Tuning an antibody against the UPF0235 protein EYO32_09865

The target was EYO32_09865, a small UPF0235 family protein from Rhodospirillales. The binder was an antibody Fv, the paired variable domains of a heavy and a light chain.

Target sequence: MVAPSNLFYIVNDKFRVIVRLTPKASQNSIVSLAHETDGSVVIKTSVTATPEAGKANTALLKLLATEWKLPKSSLSIIKGATTRRKIIEIAKDRQIVEPVLTAWIKRRANKNVYLER

Starting antibody: VH: DVQLQESGPSLVKPSQTLSLTCSVTGDSITRYLWSWIRKFPGNRLEYMGYVDYSGNTGYNPSLKSRISITRDTSKNQYYLDLNSVTTEDTATYYCANGAIGYWGQGTLVTVSA VL: DIVLTQSPATLSVTPGNSVSLSCRASQSIDDALHWYQQKSHESPRLLIKFTWMELSGIPSRFSGSGSGTDFTLSINSVETEDFGMYFCQQTDSESSTFGGGTKLEIK

Predicted structure:
């Protein structure tokens, strides 16, 4: 299976990625690539941290930075700080980021961690 | 990138079956959910139904007795069949992918004796 | 069926002013509310999905807000190319539905 074309995109020469976060979960993990009600695909994530005082958001950025092997300081939540759905921006050269995200998406699809909602 | 184009007759007689084809280019129809939507005179939009990436369908309950949506993955096409049409089925018909927000250009189908 | 009620039916505005378009659902649809624009002689164009989520290629003057049953599309500083029809769509139920539309026209 090939990742949907709208999972990440470029704005002002920087990549943006859409995620859905579940706080207060049993573990920190990238859960799956999941179908949404509009037929799109989203990166589902979970963290053990609570949503209070930005703790879940901080844990999310740490989780993604570790997963993609990118500096945490290069990741920021530009929209959706108080909602489940969030837009993450990556402030690194596209030439560095594009192959990382492409390979990562292919690995996730090949592991069959993709779950039908 | 992804493009959708509707094709089929522009005039259908009452009681006949309206059959339309959506041709998709730029990606495989097995990767997304694909819909049929129609716009009546007076700018009212009605969601008709879908076929998803596994081949499953879902239909608007008001149409369920007379609608069928199918696909042919080898041709990268999906289809609408609407049985027993009346003049109230006159509308512009769109094929669409809501996830990426792409719609075909639309095709006007008039149901008239 | 989930009924979406859009208001006003017609909104007349001078370019440069800001406007808000309303969509109200007959029952909670969580955040599964999407906004489309349709200009004369064009196909609908997706502006916002899941209440507020931006899309590549859509001007930043378009934004969305709301939750549950009450949703708003905001256009900050309307431009002449923005005139046309605006529709909301819900995807919370198996069979999706659309609102009746708001016509945005030049004053």
């Amino acid at each position: 299976m090939v990742a949907p074309s709208n999972l990440f995109y470029i704005v002002n020469d920087k990549f943006r990625v859409i995620v859905r976060l579940t706080p207060k979960a049993s573990q920190n993990s990238i859960v799956s690539l999941a179908h949404e009600t509009d037929g799109s695909v989203v990166i589902k994530t979970s963290v053990t941290a609570t949503p209070e005082a930005g703790k879940a958001n901080t844990a999310l950025l740490k989780l993604l930075a570790t997963e993609w092997k990118l500096p945490k300081s290069s990741l920021s939540i530009i929209k959706g700080a108080t909602t489940r759905r969030k837009i993450i921006e990556i402030a690194k050269d596209r030439q560095i980021v594009e192959p990382v995200l492409t390979a990562w998406i292919k690995r996730r699809a090949n592991k069959n961690v993709y779950l039908e909602r | 990138d992804v493009q959708l184009q509707e094709s089929g007759p522009s005039l259908v007689k009452p009681s006949q079956t309206l059959s339309l084809t959506c041709s998709v280019t730029g990606d495989s129809i097995t990767r997304y959910l694909w819909s049929w939507i129609r716009k009546f005179p007076g700018n009212r939009l009605e969601y008709m139904g879908y076929v998803d990436y596994s081949g499953n369908t879902g239909y608007n309950p008001s149409l369920k007795s007379r609608i069928s949506i199918t696909r042919d993955t080898s041709k990268n096409q999906y289809y609408l069949d609407l049985n027993s049409v009346t003049t109230e089925d006159t509308a512009t018909y769109y094929c669409a992918n809501g996830a990426i927000g792409y719609w075909g250009q639309g095709t006007l189908v008039t149901v008239s004796a | 069926d989930i009924v979406l009620t859009q208001s006003p039916a017609t909104l007349s505005v001078t370019p440069g002013n800001s406007v808000s378009l309303s969509c109200r659902a007959s029952q909670s649809i969580d955040d599964a509310l999407h906004w489309y624009q349709q200009k004369s002689h064009e196909s609908p164009r997706l502006l916002i999905k899941f209440t507020w989520m931006e899309l590549s290629g859509i001007p930043s003057r378009f934004s969305g807000s709301g939750s549950g049953t009450d949703f708003t599309l905001s256009i900050n500083s309307v431009e002449t190319e923005d005139f046309g029809m605006y529709f909301c769509q819900q995807t919370d139920s198996e069979s999706s539905t659309f609102g009746g539309g708001t016509k945005l026209e030049i004053k």

The site had two neighboring parts. One was a turn from His35 to Ser40, carrying the acidic Glu36 and Asp38. The other was a patch of strands and loops where the basic Lys79, Arg84 and Arg85 lay near the hydrophobic Ile18 and Ile87.

All structures and binding outcomes here were computed, not measured. Each mutant was built on, and compared with, the best design so far, called the template. Residues are numbered sequentially along each chain, not by an antibody scheme.

1. Heavy-chain Gly58, in CDR-H2, had no lasting contact with the target and was swapped to Glu. The predicted effect was to reduce binding, so the swap was dropped. The mutant could not be placed reliably on the target. Contacts did not explain this, though glycine may have allowed a backbone shape that glutamate disfavors.

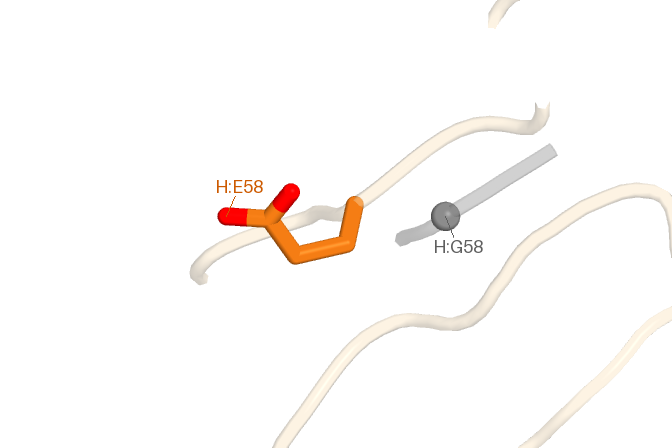
Heavy-chain Gly58 to Glu, with no target residue near enough to draw; close-ups show the old side chain in gray, the new in orange and target residues in blue. Dashes in these pictures mark polar contacts in a single prediction; the text goes by what most predictions agree on, which may be fewer bonds.

2. Light-chain Phe50, in CDR-L2, lay against the target's Glu36, Asp38 and Arg85 and was changed to Trp. The swap appeared inconsequential for predicted binding, and Phe stayed. Trp kept the same neighbors and hydrogen-bonded to Asp38, while light-chain Thr91 gained a backbone hydrogen bond with target Thr37. Either aromatic ring apparently served, and the added bonds brought no clear benefit.

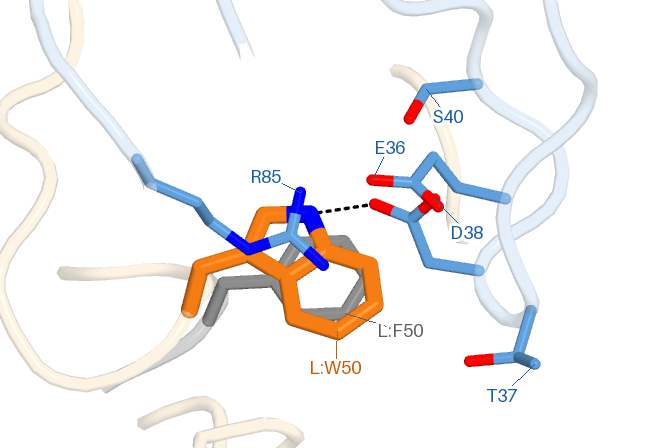
Light-chain Phe50 to Trp, with target Glu36, Thr37, Asp38, Ser40 and Arg85.

3. Heavy-chain Ala99, in CDR-H3, rested on the target's Gly39 and Ser40. Swapping it to Asn impaired modelled binding, and Ala was kept. No convincing complex emerged. A methyl group can sit very close to a turn, where a larger, polar amide probably lacked room.

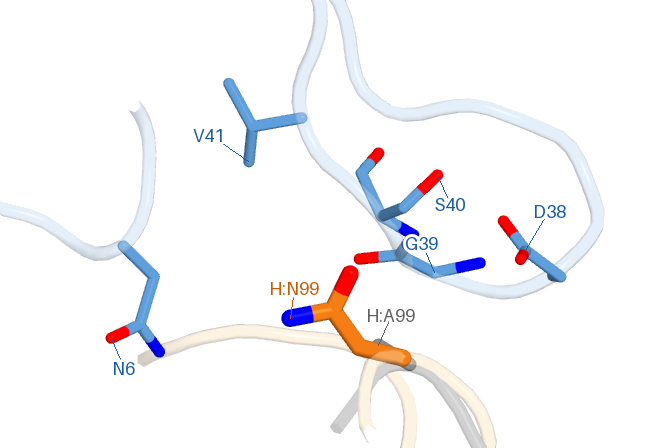
Heavy-chain Ala99 to Asn, with target Asn6, Asp38, Gly39, Ser40 and Val41.

4. Heavy-chain Tyr53, in CDR-H2, leaned on the target's His35 and was replaced by Asp. The computed verdict was that binding worsened, so the template stood. The antibody's position became uncertain. A short, charged side chain was likely a poor substitute for a broad surface against the histidine ring.

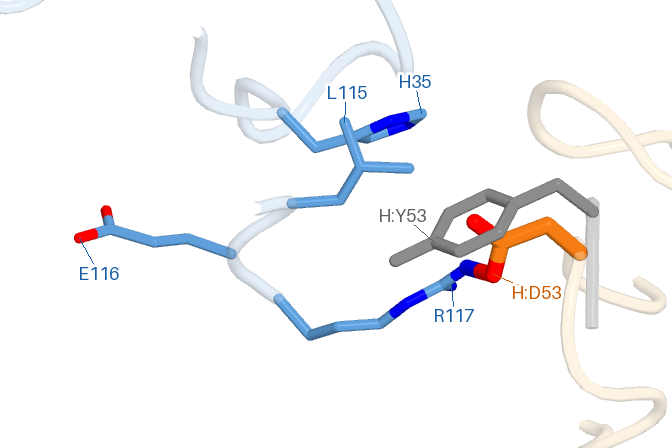
Heavy-chain Tyr53 to Asp, with target His35, Leu115, Glu116 and Arg117.

5. This mutant combined light-chain Ala32 to Tyr, in CDR-L1, with light-chain Asp92 to Tyr, in CDR-L3. Ala32 had only grazed the target's Thr37, and Asp92 had no regular partner. Predicted affinity rose, and the mutant became the template. Tyr32 hydrogen-bonded to target Arg20 and lay against both Arg20 and Arg117, while Tyr92 brushed Arg117. As the antibody shifted, heavy-chain Ala99 moved from target Gly39 and Ser40 to Thr37, heavy-chain Arg31 bonded to target Ser5, and light-chain Glu54 lost its bond to target Tyr9. Aromatic rings pair well with arginine, which may explain the gain, but neither swap could be credited alone.

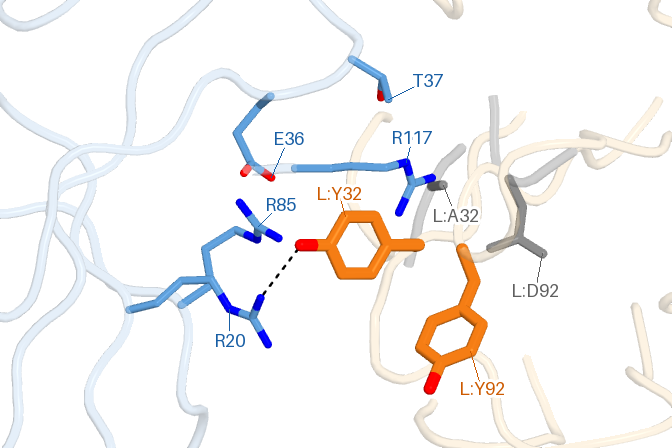
Light-chain Ala32 to Tyr and Asp92 to Tyr, with target Arg20, Glu36, Thr37, Arg85 and Arg117.

6. Heavy-chain Tyr32, in CDR-H1, made glancing contact with the target's Gly39 and was swapped to Trp. The antibody's modelled hold loosened sharply, and the swap was discarded. Trp settled against target Asn6 and the complex rearranged. Despite some new contacts, heavy-chain Ala99 lost target Thr37 and heavy-chain Ile100 lost target Asp38. The bulkier ring may have nudged CDR-H3 off the turn.

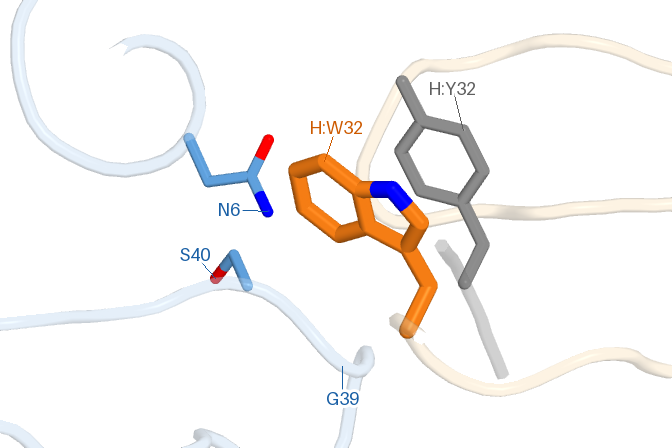
Heavy-chain Tyr32 to Trp, with target Asn6, Gly39 and Ser40.

7. Light-chain Trp52 to Tyr, in CDR-L2, was paired with light-chain Tyr92 to Leu. Trp52 had covered the target's Lys79, Gly80, Arg85 and Ile87, while Tyr92 just reached Arg117. Together they greatly reduced predicted binding, and neither was kept. Tyr52 made hydrogen bonds with target Lys79, Thr83 and the Arg85 backbone but no longer packed against Arg85 or Ile87. Leu92 skimmed target Thr37, and the antibody shifted. The new bonds may not have repaid the lost packing, though either swap could have been responsible.

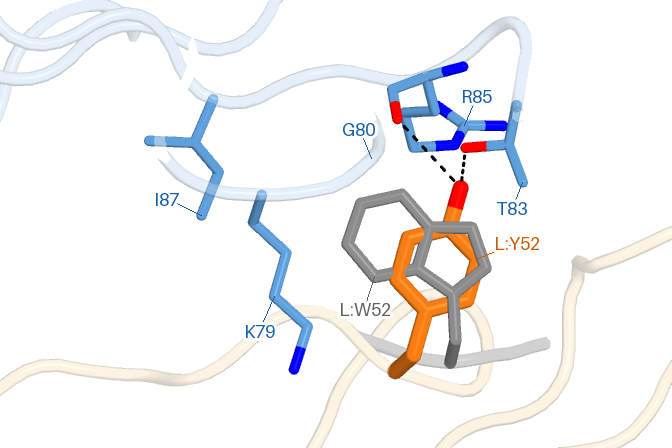
Light-chain Trp52 to Tyr, with target Lys79, Gly80, Thr83, Arg85 and Ile87.

8. Light-chain Trp52, spanning that same patch, was changed to Phe on its own. This appeared strongly detrimental to computed binding, so Trp remained. Phe held on to the target's Lys79 and Gly80 but, like Tyr, gave up packing on Arg85 and Ile87, and CDR-H3 slid along the target's turn. A single ring seemed too small to bridge the surface that tryptophan's fused rings covered.

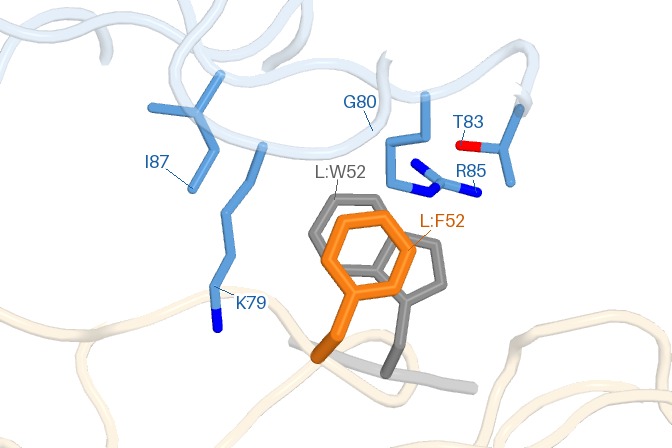
Light-chain Trp52 to Phe, with target Lys79, Gly80, Thr83, Arg85 and Ile87.

9. Light-chain Tyr32, which hydrogen-bonded to the target's Arg20 and lay against Arg20 and Arg117, was swapped to Asp. The swap severely impaired modelled binding and was set aside. No dependable binding orientation was found. An acid might seem a natural partner for arginines, but Asp probably lacked the ring's reach and surface, and it added negative charge near target Glu36.

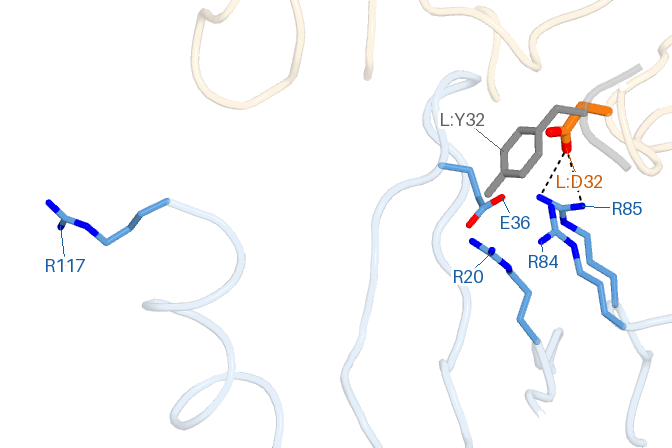
Light-chain Tyr32 to Asp, with target Arg20, Glu36, Arg84, Arg85 and Arg117.

10. Light-chain Thr91, in CDR-L3, touched and hydrogen-bonded to the target's Thr37 and had a backbone hydrogen bond with Arg117. It was replaced by Trp. By the computed verdict binding improved, making this the new template. Trp lay across target Thr37 and Asp38, with a backbone hydrogen bond to Thr37. In the shifted complex, heavy-chain Ala99 moved its backbone bond from target Thr37 to Asp38, heavy-chain Ile100 left Asp38, and light-chain Tyr32 gained packing on target Glu36. Covering more of the turn with a broad ring likely outweighed the lost contacts.

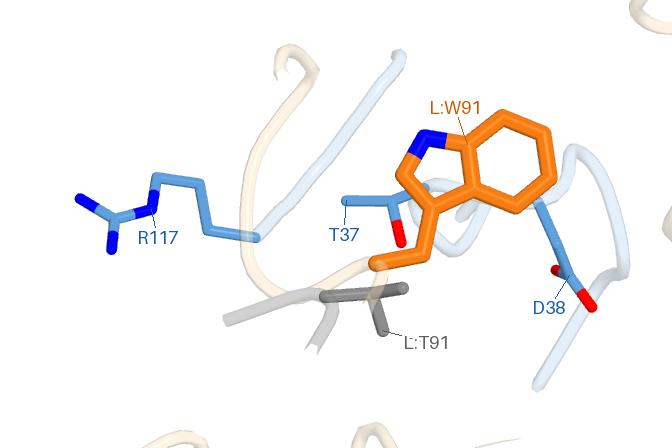
Light-chain Thr91 to Trp, with target Thr37, Asp38 and Arg117.

11. Light-chain Phe50, still against the target's Glu36, Asp38 and Arg85, was changed to Ile. Predicted affinity fell steeply, and the template was retained. The mutant had no well-defined place on the target. Since Trp had been tolerated here, the position seemed to need a flat aromatic face, which a branched hydrophobic side chain could not supply.

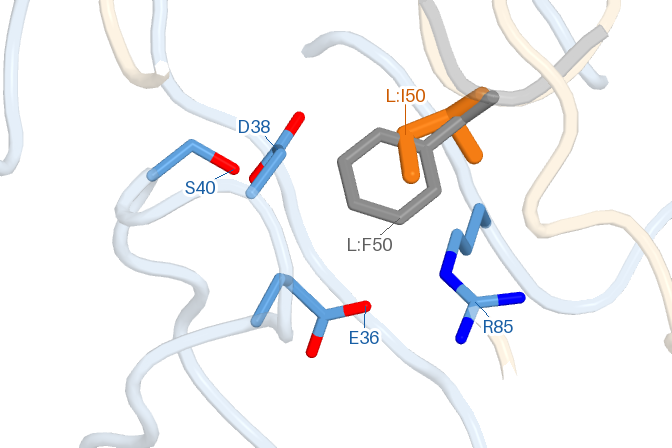
Light-chain Phe50 to Ile, with target Glu36, Asp38, Ser40 and Arg85.

12. Light-chain Asp31, in CDR-L1, formed a salt bridge with the target's Arg85 and was swapped to Asn. The modelled grip became much looser, so Asp stayed. The resulting complex was too uncertain to read. Asn is nearly the same size as Asp but neutral, which pointed to the charge as the important feature.

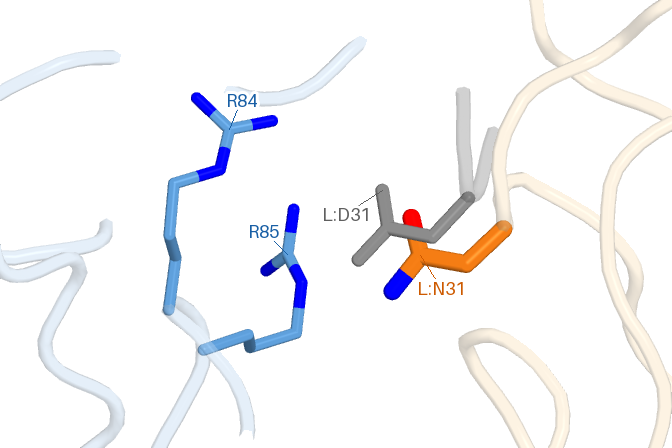
Light-chain Asp31 to Asn, with target Arg84 and Arg85.

13. Heavy-chain Tyr53 to Leu was combined with light-chain Tyr32 to Asn. The first tyrosine had rested on the target's His35, and the second had hydrogen-bonded to Arg20 and Glu36 while packing against Glu36. The pair cut predicted binding substantially and was not carried forward. Leu53 still met His35, and light-chain Lys49 gained a salt bridge with target Asp38, but Asn32 lost the tyrosine's contacts and only skirted target Thr37. That made Asn32 the likelier cause, although the swaps were not tested separately.

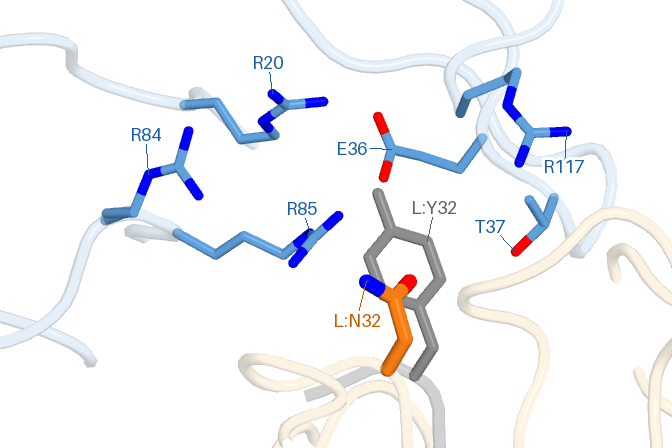
Light-chain Tyr32 to Asn, with target Arg20, Glu36, Thr37, Arg84, Arg85 and Arg117.

14. Light-chain Met53, in CDR-L2, sat against the target's Ile18 and Arg85 and was swapped to Ile. This appeared beneficial to computed binding, and the mutant became the template. Ile kept the same partners, while heavy-chain Leu33 gained contact with target Asp38. The contacts explained little, but a stiffer hydrophobic side chain may have fitted this spot at less cost in flexibility.

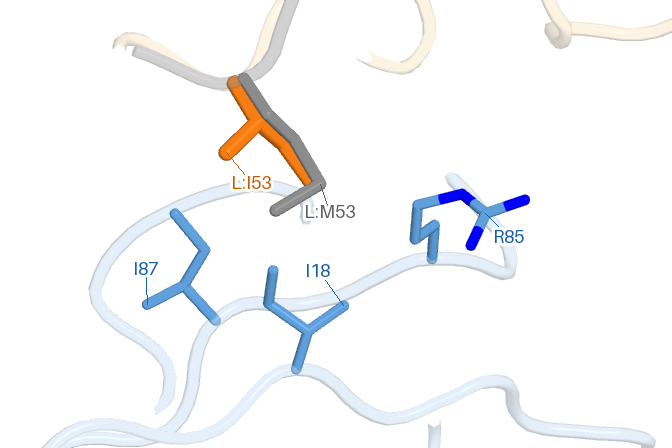
Light-chain Met53 to Ile, with target Ile18, Arg85 and Ile87.

15. Light-chain Tyr32, hydrogen-bonded to the target's Arg20 and Glu36 and packed against Glu36 and Arg117, was changed to Glu. The swap badly impaired modelled binding and was dropped. The antibody found no consistent fit. Given the results with Asp and Asn, the missing aromatic ring was the likely common problem, and neither extra length nor negative charge made up for it.

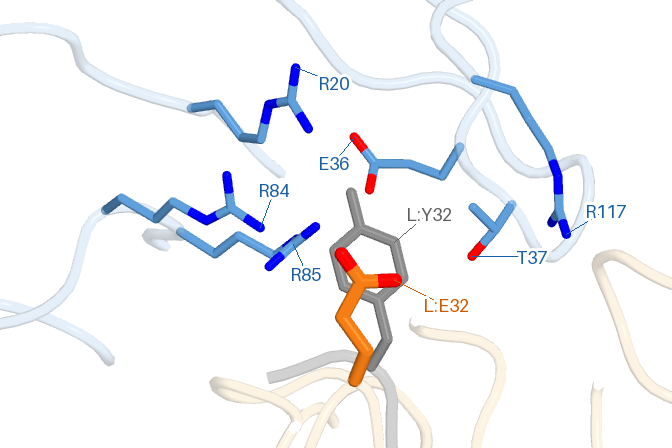
Light-chain Tyr32 to Glu, with target Arg20, Glu36, Thr37, Arg84, Arg85 and Arg117.

The best design was mutant 14, which carried four light-chain swaps: Ala32 to Tyr, Met53 to Ile, Thr91 to Trp and Asp92 to Tyr. It was predicted to bind far better than the starting antibody, with a confidently modelled interface.

Final antibody: VH: DVQLQESGPSLVKPSQTLSLTCSVTGDSITRYLWSWIRKFPGNRLEYMGYVDYSGNTGYNPSLKSRISITRDTSKNQYYLDLNSVTTEDTATYYCANGAIGYWGQGTLVTVSA VL: DIVLTQSPATLSVTPGNSVSLSCRASQSIDDYLHWYQQKSHESPRLLIKFTWIELSGIPSRFSGSGSGTDFTLSINSVETEDFGMYFCQQWYSESSTFGGGTKLEIK

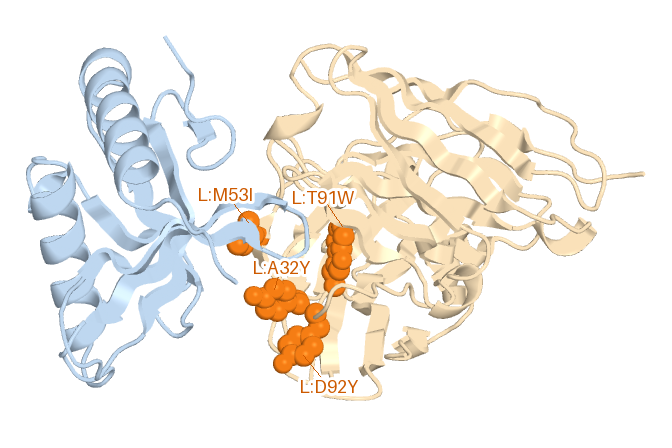
The final complex, with the target in pale blue, the antibody in pale orange and side chains that differ from the start as orange spheres.

For this target, the predictions favored broad light-chain aromatics: Tyr32 among the target's Arg20, Glu36 and Arg117, Phe50 or Trp50 between the acidic turn and Arg85, Trp52 stretching from Lys79 to Ile87, and Trp91 over Thr37 and Asp38. They also favored hydrophobic light-chain Ile53 beside target Ile18 and a negative charge at light-chain Asp31, facing target Arg85. Light-chain Asp30, paired with target Arg84, and Tyr92, by target Arg117, belonged to this interface too, but were never tested alone.

In the heavy chain, the predictions favored leaving things as they were, with small Ala99 against the turn, Tyr53 on target His35, Tyr32 no bulkier and Gly58 intact. They argued against shrinking light-chain Trp52, neutralizing light-chain Asp31, or trading the rings at light-chain 32 and 50 for non-aromatic side chains. Extra hydrogen bonds or a nearby opposite charge did not, by themselves, make a design better in these models.